Shaping an antibody against a putative acetyltransferase

A protein surface that mixes aromatic rings, aliphatic side chains and charged groups poses a chemical problem: a binder must cover the greasy parts without stranding polar atoms away from water or a partner. This site on a putative acetyltransferase from Bacteroidota is such a surface.

Target sequence: MQGVIIQACTQIGKHCIVNTGASIDHECVIGDFVHISPKVTLCGNIHVGEGTWIGAGTVVIPGVKIGRWSIIGAGSVVDKDIPDGVLALGNRCRIIKSLE

Starting antibody Fv: VH: QVQLQESGPGLVKPSETLSLTCTVSGGSISISDYFWGWIRQPPGKGLEWIGSILLGEMPFYNPSLKSRVTISVDTSKNQFSLKMNSMTAADTAVYYCAREKIIYDKSSGKKLITYIDYWGQGTLVTVSS VL: QSALTQPPSVSGAPGQRVAISCTGSSANIGDRSSVHWYQQLPRTAPKLLIYGNDKRPSGVPDRFSGSQSGTSASLVITGLQPEDEADYFCQSTKYFIRLRVFGTGTKVTVL

The predicted pose of the binder on its target:
């Protein structure tokens, strides 16, 4: 994984993809089977639930909790918690629809 | 109602590159809400997944084909495309484009699932000199 | 990538029950993946028949049912009709929704 930066005290689950140029700051907790697309920036103290896909170039503001099995569209700025099982995208990121 | 239509040459010479386009109508490729895929079927044989793409992301490819396949999206034309290099007679097949729905399924262990909800009509590609 | 194994053919008389097996491994059936089924009538594109192991989309008759147990799945057709004569393909994924894997296909013949 070229250009990936993972800071201290960050936990990353099994079978994750952390792709080219992604930056995961301090004290993040990433569940199993999470897909972190290229150039994603997770600011500190981010929680990402199992199976969630974070689209390329997304920035997640410190302290945000993203649920399980969600899709964050590419280029998003995530400034609020995201529930399980949704598609969310935009700057500022908003829930577009349930995946249920 | 969404419709998918494959277009491209029906005949390709050995060693040349196949280029196919899928035009989407009755729906839109504008956000990351569906995977868009390519599947092929040699005459009289089964289905083989080629690859799938989620808008804004790198495609997933069949590992056996990955070295010679490229899938891309053109949102301005509402199309997605397949390029496959170094074609041989073994690549003669009907090529289908597909839309893949993504569902968070709570009934079976709470997970994302994806499945093809619309298939194109298919286009026969023959590799022959 | 290995295909899921299906019997090459099954047959039954009108009104009978037929079952089609779809056999994989823990990597592609039952380990955070589900099985979907497609029906391909002669000289046509496939169409969705069952998704998520056992769910029928609108317009699919209730004589079609699906199930999954362990590393295998099954499609059952009860009350077999002449129009059910087709090829049937199962499909699962590996690594959740990353790699798609099709079954080898089963021809259903109505006697």
């Amino acid at each position: 994984m070229q250009g990936v930066i993972i800071q201290a005290c960050t936990q990353i689950g099994k079978h994750c993809i952390v792709n080219t140029g992604a930056s995961i700051d301090h004290e993040c907790v990433i569940g199993d089977f999470v897909h972190i697309s290229p150039k994603v920036t997770l600011c500190g103290n981010i929680h990402v639930g199992e199976g969630t896909w974070i689209g390329a170039g997304t920035v997640v503001i410190p302290g945000v909790k993203i649920g399980r099995w969600s899709i964050i569209g590419a280029g998003s700025v995530v400034d609020k918690d995201i529930p399980d099982g949704v598609l969310a995208l935009g700057n500022r990121c908003r829930i577009i629809k349930s995946l249920e | 109602q969404v419709q998918l239509q494959e277009s491209g040459p029906g005949l390709v010479k050995p060693s040349e590159t196949l280029s196919l386009t899928c035009t989407v109508s009755g729906g839109s490729i504008s956000i990351s809400d569906y995977f868009w895929g390519w599947i092929r079927q040699p005459p009289g044989k089964g289905l083989e997944w080629i690859g799938s793409i989620l808008l804004g992301e790198m495609p997933f490819y069949n590992p056996s084909l990955k070295s010679r396949v490229t899938i891309s999206v053109d949102t301005s034309k509402n199309q997605f495309s397949l390029k496959m290099n170094s074609m041989t007679a073994a690549d003669t097949a009907v090529y289908y484009c597909a839309r893949e729905k993504i569902i968070y399924d709570k009934s079976s262990g709470k997970k994302l699932i994806t499945y093809i909800d619309y298939w194109g009509q298919g286009t026969l590609v023959t590799v022959s000199s | 990538q290995s295909a899921l194994t299906q019997p090459p053919s099954v047959s039954g008389a009108p009104g009978q029950r037929v079952a089609i097996s779809c056999t994989g491994s823990s990597a592609n059936i039952g380990d955070r993946s589900s099985v979907h089924w497609y029906q391909q009538l002669p000289r046509t594109a496939p169409k969705l028949l069952i998704y998520g192991n056992d769910k029928r989309p609108s317009g699919v008759p209730d004589r079609f049912s699906g199930s999954q147990s362990g590393t295998s799945a099954s499609l059952v057709i009860t009350g077999l009709q002449p129009e059910d004569e087709a090829d049937y393909f199962c499909q699962s994924t590996k690594y959740f929704i990353r790699l798609r894997v099709f079954g080898t296909g089963t021809k259903v013949t109505v006697l």

Residues are numbered sequentially along each chain. All structures and outcomes here came from computation, and none was measured. Each trial began from the running best, and only substitutions predicted to improve on it were carried forward.

Trial 1 made light-chain R98P in CDR-L3, where arginine lay against target I17. The predicted effect on binding was neutral. Proline made no lasting contact and light-chain F96 left target W69, but heavy-chain L112 reached target L99 and light-chain Y95 reached target W53, perhaps compensating.

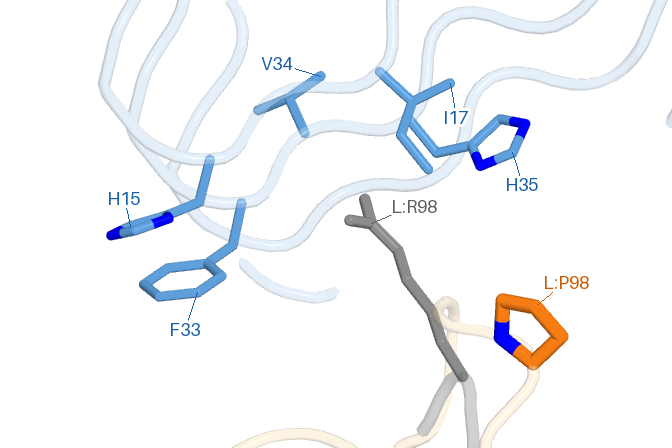
Light-chain R98P near target H15, I17, F33, V34 and H35, with the old side chain gray, the new one orange and target residues blue. Here and below, any dashes link polar atoms that lie close in one sampled model; the discussion ignores those that don't recur across predictions.

Trial 2 combined heavy-chain F60K/K111L. The phenylalanine had rested on target H35 and W53, the lysine on target W69. This variant was one to drop, predicted to bind far worse. No reliable pose emerged. Placing a charge against aromatic rings may have been costly, though neither substitution was tested alone.

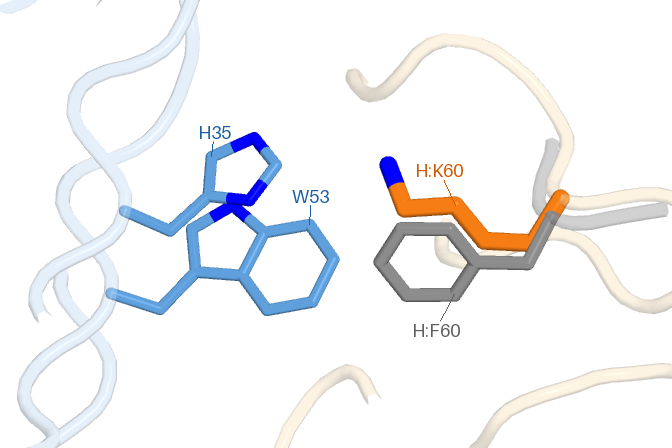
Heavy-chain F60K laid onto the earlier pose, with target H35 and W53.

Trial 3 reversed a CDR-H2 charge with heavy-chain E57K. The glutamate had hydrogen-bonded to target S37, W53 and the A56 backbone. Predicted binding resembled that of the running best. The pose differed, however, with lysine forming salt bridges to target D32 and E50, so the tie did not show that lysine suited the original spot.

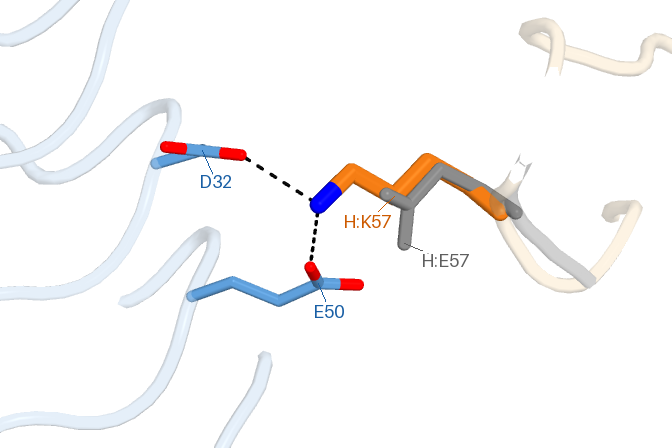
Heavy-chain E57K with target D32 and E50, the old binder laid onto the new pose.

Trial 4 paired heavy-chain L54G with light-chain R32N. The leucine had touched target W53, while the arginine lay on target F33 and formed a salt bridge with E50. The computed effect was strongly negative. The complex could not be placed with confidence, plausibly because both packing and charge pairing had been removed.

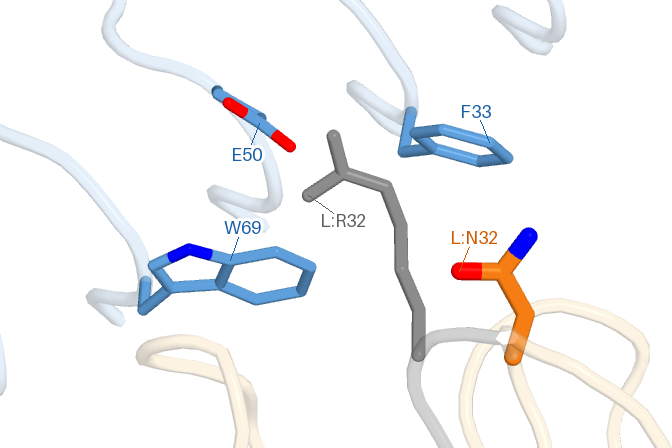
Light-chain R32N with target F33, E50 and W69.

Trial 5 joined heavy-chain L112Y to light-chain R98M, replacing residues that touched target W69 and I17, respectively. The variant was dropped, being predicted to bind worse. Tyrosine still met W69, methionine held no steady contact, and light-chain Y95 gained target F33. Since losing I17 had been tolerated in trial 1, the bulkier tyrosine was a possible but unproven cause.

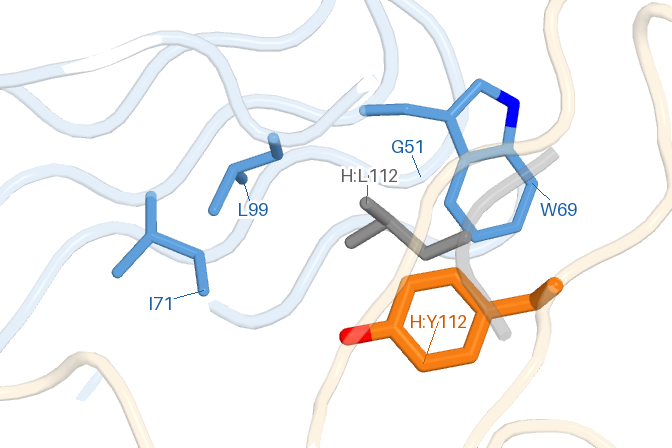
Heavy-chain L112Y with target G51, W69, I71 and L99.

Trial 6, heavy-chain Y34F, removed a hydroxyl from a CDR-H1 ring that only grazed target K97. Modelled binding matched that of the running best. Phenylalanine remained peripheral, suggesting that the hydroxyl had contributed little, and light-chain I97 picked up target W53.

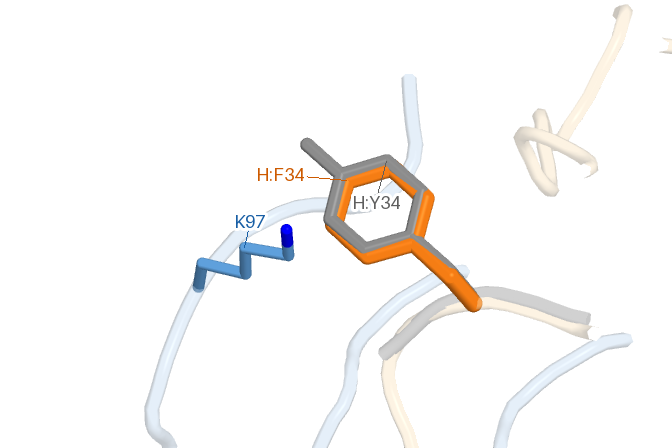
Heavy-chain Y34F with target K97.

Trial 7, heavy-chain E57D, shortened the acid that bonded to target S37, W53 and A56 and rested against G55. The predicted effect was neutral. Aspartate lost G55 but kept the hydrogen bonds, and light-chain I97 again met target W53. The carboxylate apparently served at either length.

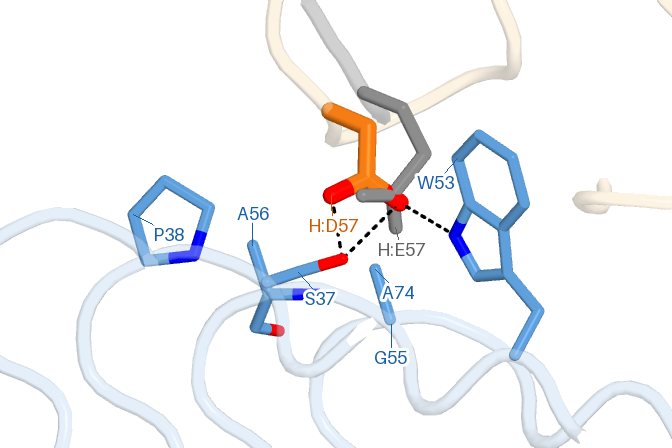
Heavy-chain E57D with target S37, W53, G55 and A56.

Trial 8, light-chain F96Y, added a hydroxyl to a ring lying on target W69. The variant brought no predicted gain or loss. Tyrosine touched target F33 and G51 as well as W69, a reminder that broader contact need not improve a design.

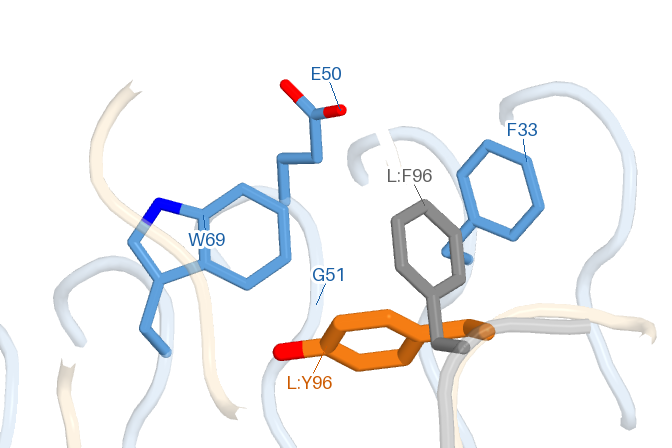
Light-chain F96Y with target F33, E50, G51 and W69.

Trial 9 made heavy-chain S32R/F60I/L112R. The serine had skimmed target I71, G73, A74 and L87, the phenylalanine had met H35 and W53, and the leucine W69. Predicted binding trailed that of the running best by a wide margin, with no dependable pose. Large, charged arginines probably suited this nonpolar surface poorly, although the lost ring could also have mattered.

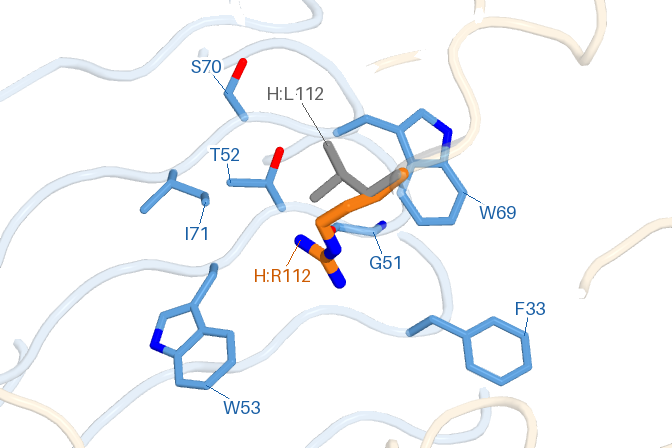
Heavy-chain L112R laid onto the earlier pose, with target F33, W53, W69 and I71.

Trial 10 combined heavy-chain K111R with light-chain R32Y/R98P. The lysine had touched target W69, the first arginine target F33 and E50, and the second target I17. The predicted effect was positive, and all three substitutions entered the running best. Heavy-chain R111 stayed on W69, while light-chain Y32 lay against both F33 and W69 and replaced the E50 salt bridge with a hydrogen bond. The contact shifts of trial 1 recurred. Because R98P alone had been neutral, a tyrosine spanning the target's rings was an appealing explanation, but its contribution was not isolated.

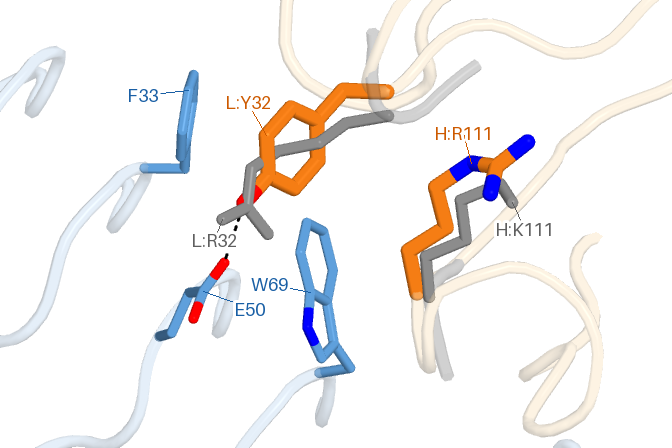
Light-chain R32Y and heavy-chain K111R with target F33, E50 and W69.

Trial 11, heavy-chain D33P, replaced a CDR-H1 aspartate that now formed a salt bridge with target K97. The variant was discarded, with weaker predicted binding. Proline met target I71 and L99, and light-chain F96 regained target W69, but heavy-chain I31 and Y104 lost target L89 and D84, respectively. The new packing seemingly could not repay the missing salt bridge and disturbed contacts.

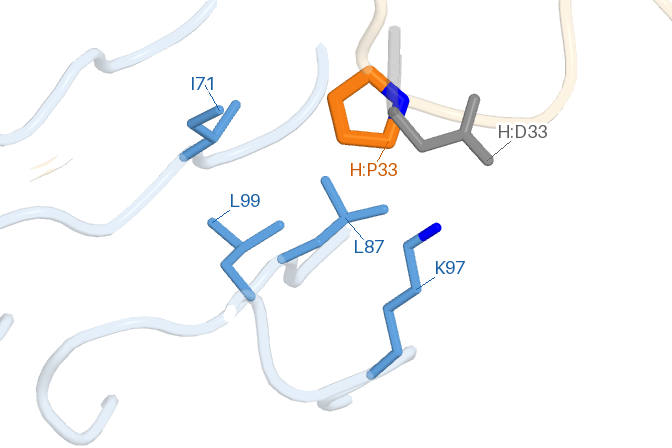
Heavy-chain D33P with target I71, L87, K97 and L99.

Trial 12, light-chain Y95F, took the hydroxyl off a CDR-L3 ring touching target W53 and I71. Predicted binding surpassed that of the running best, and the substitution was kept. Phenylalanine retained those partners and added target W69. Burying a hydroxyl costs its hydrogen bonds to water, so a plain ring probably suited this hydrophobic patch better.

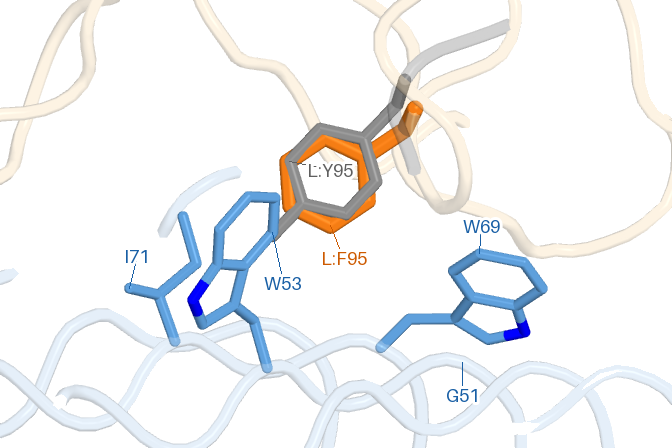
Light-chain Y95F with target G51, W53, W69 and I71.

Trial 13 made heavy-chain S32K/Y34K, where serine had lightly brushed the surface around target A74 and L89, and tyrosine had grazed target K97. The computed effect was negative. Heavy-chain K32 hydrogen-bonded to the A74 backbone and lay on L89, which heavy-chain I31 lost, while heavy-chain K34 sat close to K97. Displaced packing, repulsion between like charges or both could have been responsible.

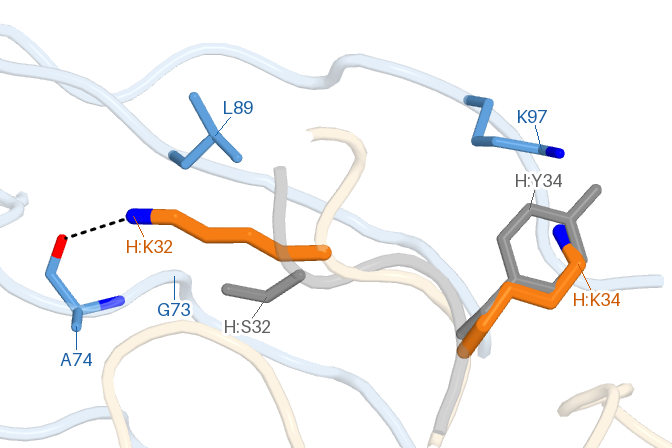
Heavy-chain S32K/Y34K with target G73, A74, L89 and K97.

Trial 14 made heavy-chain F35R/L112P. The phenylalanine had rested on target W53, the leucine on target W69, I71 and L99. This variant was set aside, expected to bind far worse. It yielded no trustworthy pose. Arginine may have spoiled the hydrophobic contact with W53, and proline may have distorted CDR-H3.

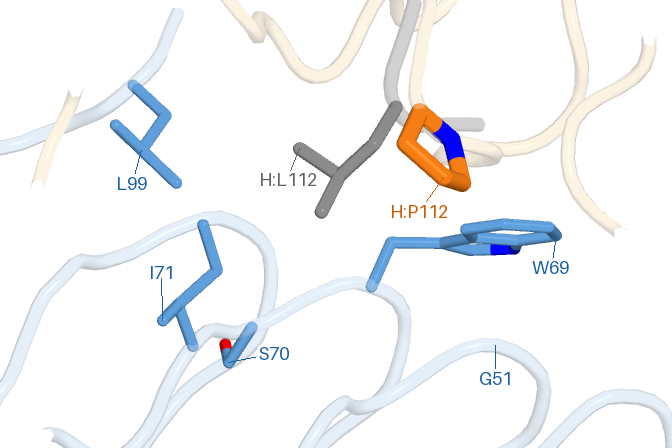
Heavy-chain L112P laid onto the earlier pose, with target W69, I71 and L99.

Trial 15, heavy-chain S32L/F60V, changed the serine near target L87 and L89 and a ring lying on target W53. Modelled binding fell short of the running best. Leucine reached L87, and heavy-chain D33 gained packing with target K97 and L99, but valine had no stable contact and heavy-chain I31 lost L89. Valine was probably too short, and leucine may have crowded its neighbor.

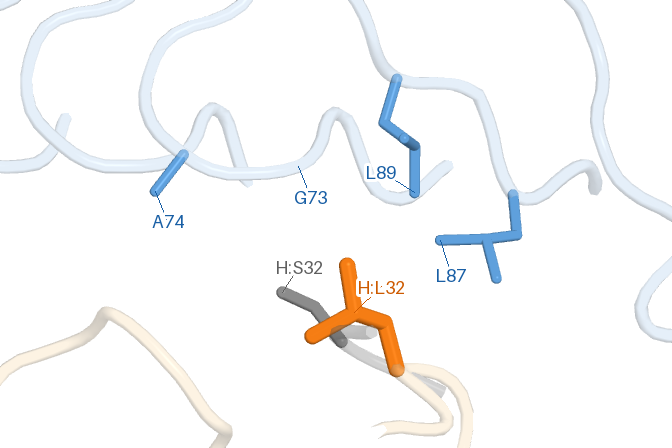
Heavy-chain S32L with target G73, A74, L87 and L89.

Trial 16 made light-chain F96S/I97E. The phenylalanine now touched target F33, while the isoleucine had no consistent partner. The predicted effect was positive, and both substitutions were carried forward. Serine only skimmed target I17, F33, G51 and W69, and glutamate grazed F33, while heavy-chain I31 gained target L87. The local contacts did not explain the improvement.

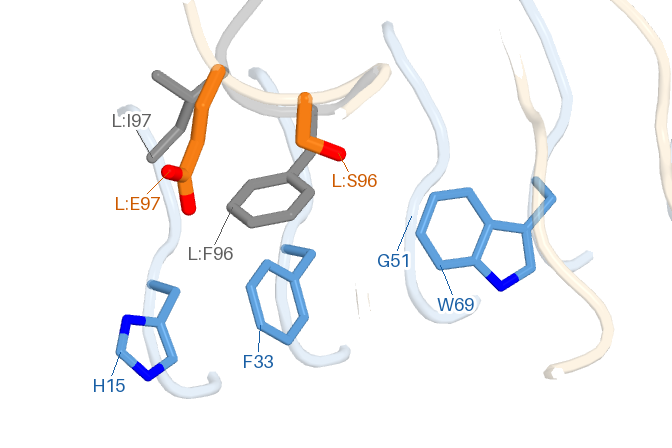
Light-chain F96S/I97E with target H15, F33, G51 and W69.

Trial 17, heavy-chain T114L, altered a CDR-H3 residue with no regular target contact. The variant was dropped, predicted to bind far worse. Leucine did not engage the target either. Although heavy-chain D33 gained target L87, heavy-chain I31 lost L87 and L89, and heavy-chain E57 lost its hydrogen bond to target W53. The threonine may therefore have helped to position the binding loops.

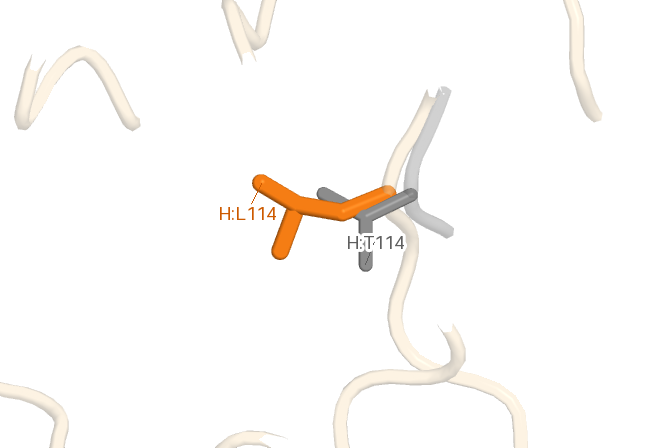
Heavy-chain T114L, with no target residue near enough to draw.

Trial 18 repeated heavy-chain D33P in the updated design, where aspartate still paired with target K97. Predicted binding trailed that of the running best. Proline again met target I71 and L99, while heavy-chain I31 lost target L87 and L89. The repetition suggested that the salt bridge, the backbone shape that aspartate allowed, or both were valuable.

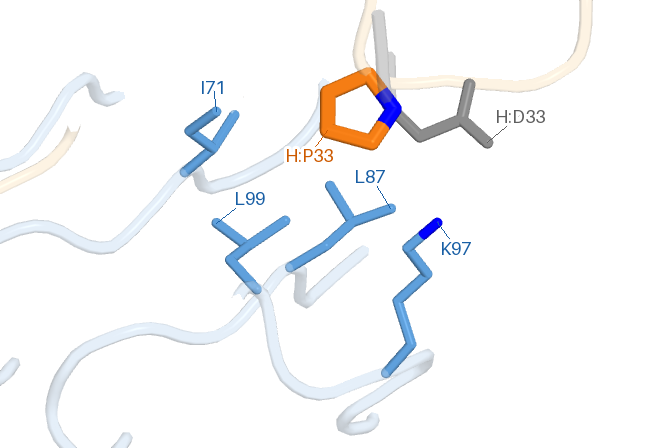
Heavy-chain D33P with target I71, L87, K97 and L99.

The overall best design came from trial 16 and was predicted to bind far better than the start, with a confidently modelled interface. It carried heavy-chain K111R and light-chain R32Y/Y95F/F96S/I97E/R98P.

Final sequence: VH: QVQLQESGPGLVKPSETLSLTCTVSGGSISISDYFWGWIRQPPGKGLEWIGSILLGEMPFYNPSLKSRVTISVDTSKNQFSLKMNSMTAADTAVYYCAREKIIYDKSSGKRLITYIDYWGQGTLVTVSS VL: QSALTQPPSVSGAPGQRVAISCTGSSANIGDYSSVHWYQQLPRTAPKLLIYGNDKRPSGVPDRFSGSQSGTSASLVITGLQPEDEADYFCQSTKFSEPLRVFGTGTKVTVL

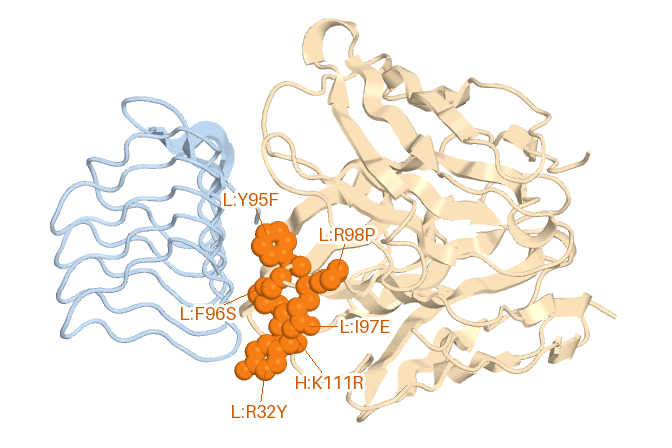
The whole final complex, with the target pale blue, the binder pale orange and side chains that differ from the start as orange spheres.

The predictions favored aromatic and aliphatic cover for the target's exposed rings. Heavy-chain F35, L54 and F60 met target W53, heavy-chain Y104, R111 and L112 met target W69, and light-chain Y32 met target F33. Light-chain F95, from the only substitution to improve the design by itself, linked both tryptophans with target I71. Light-chain positions 96 to 98 did not need large hydrophobic side chains.

Around this core, the favored design kept complementary polar groups: an acid at heavy-chain 57 for target S37 and W53, heavy-chain D33 for target K97, and heavy-chain K106 for target E100. The predictions argued against proline at heavy-chain 33 and leucine at heavy-chain 114. With less certainty, because the substitutions came in groups, they also disfavored enlarging heavy-chain S32, placing a positive charge beside target K97, and shrinking or charging the heavy-chain hydrophobic residues that covered the tryptophans.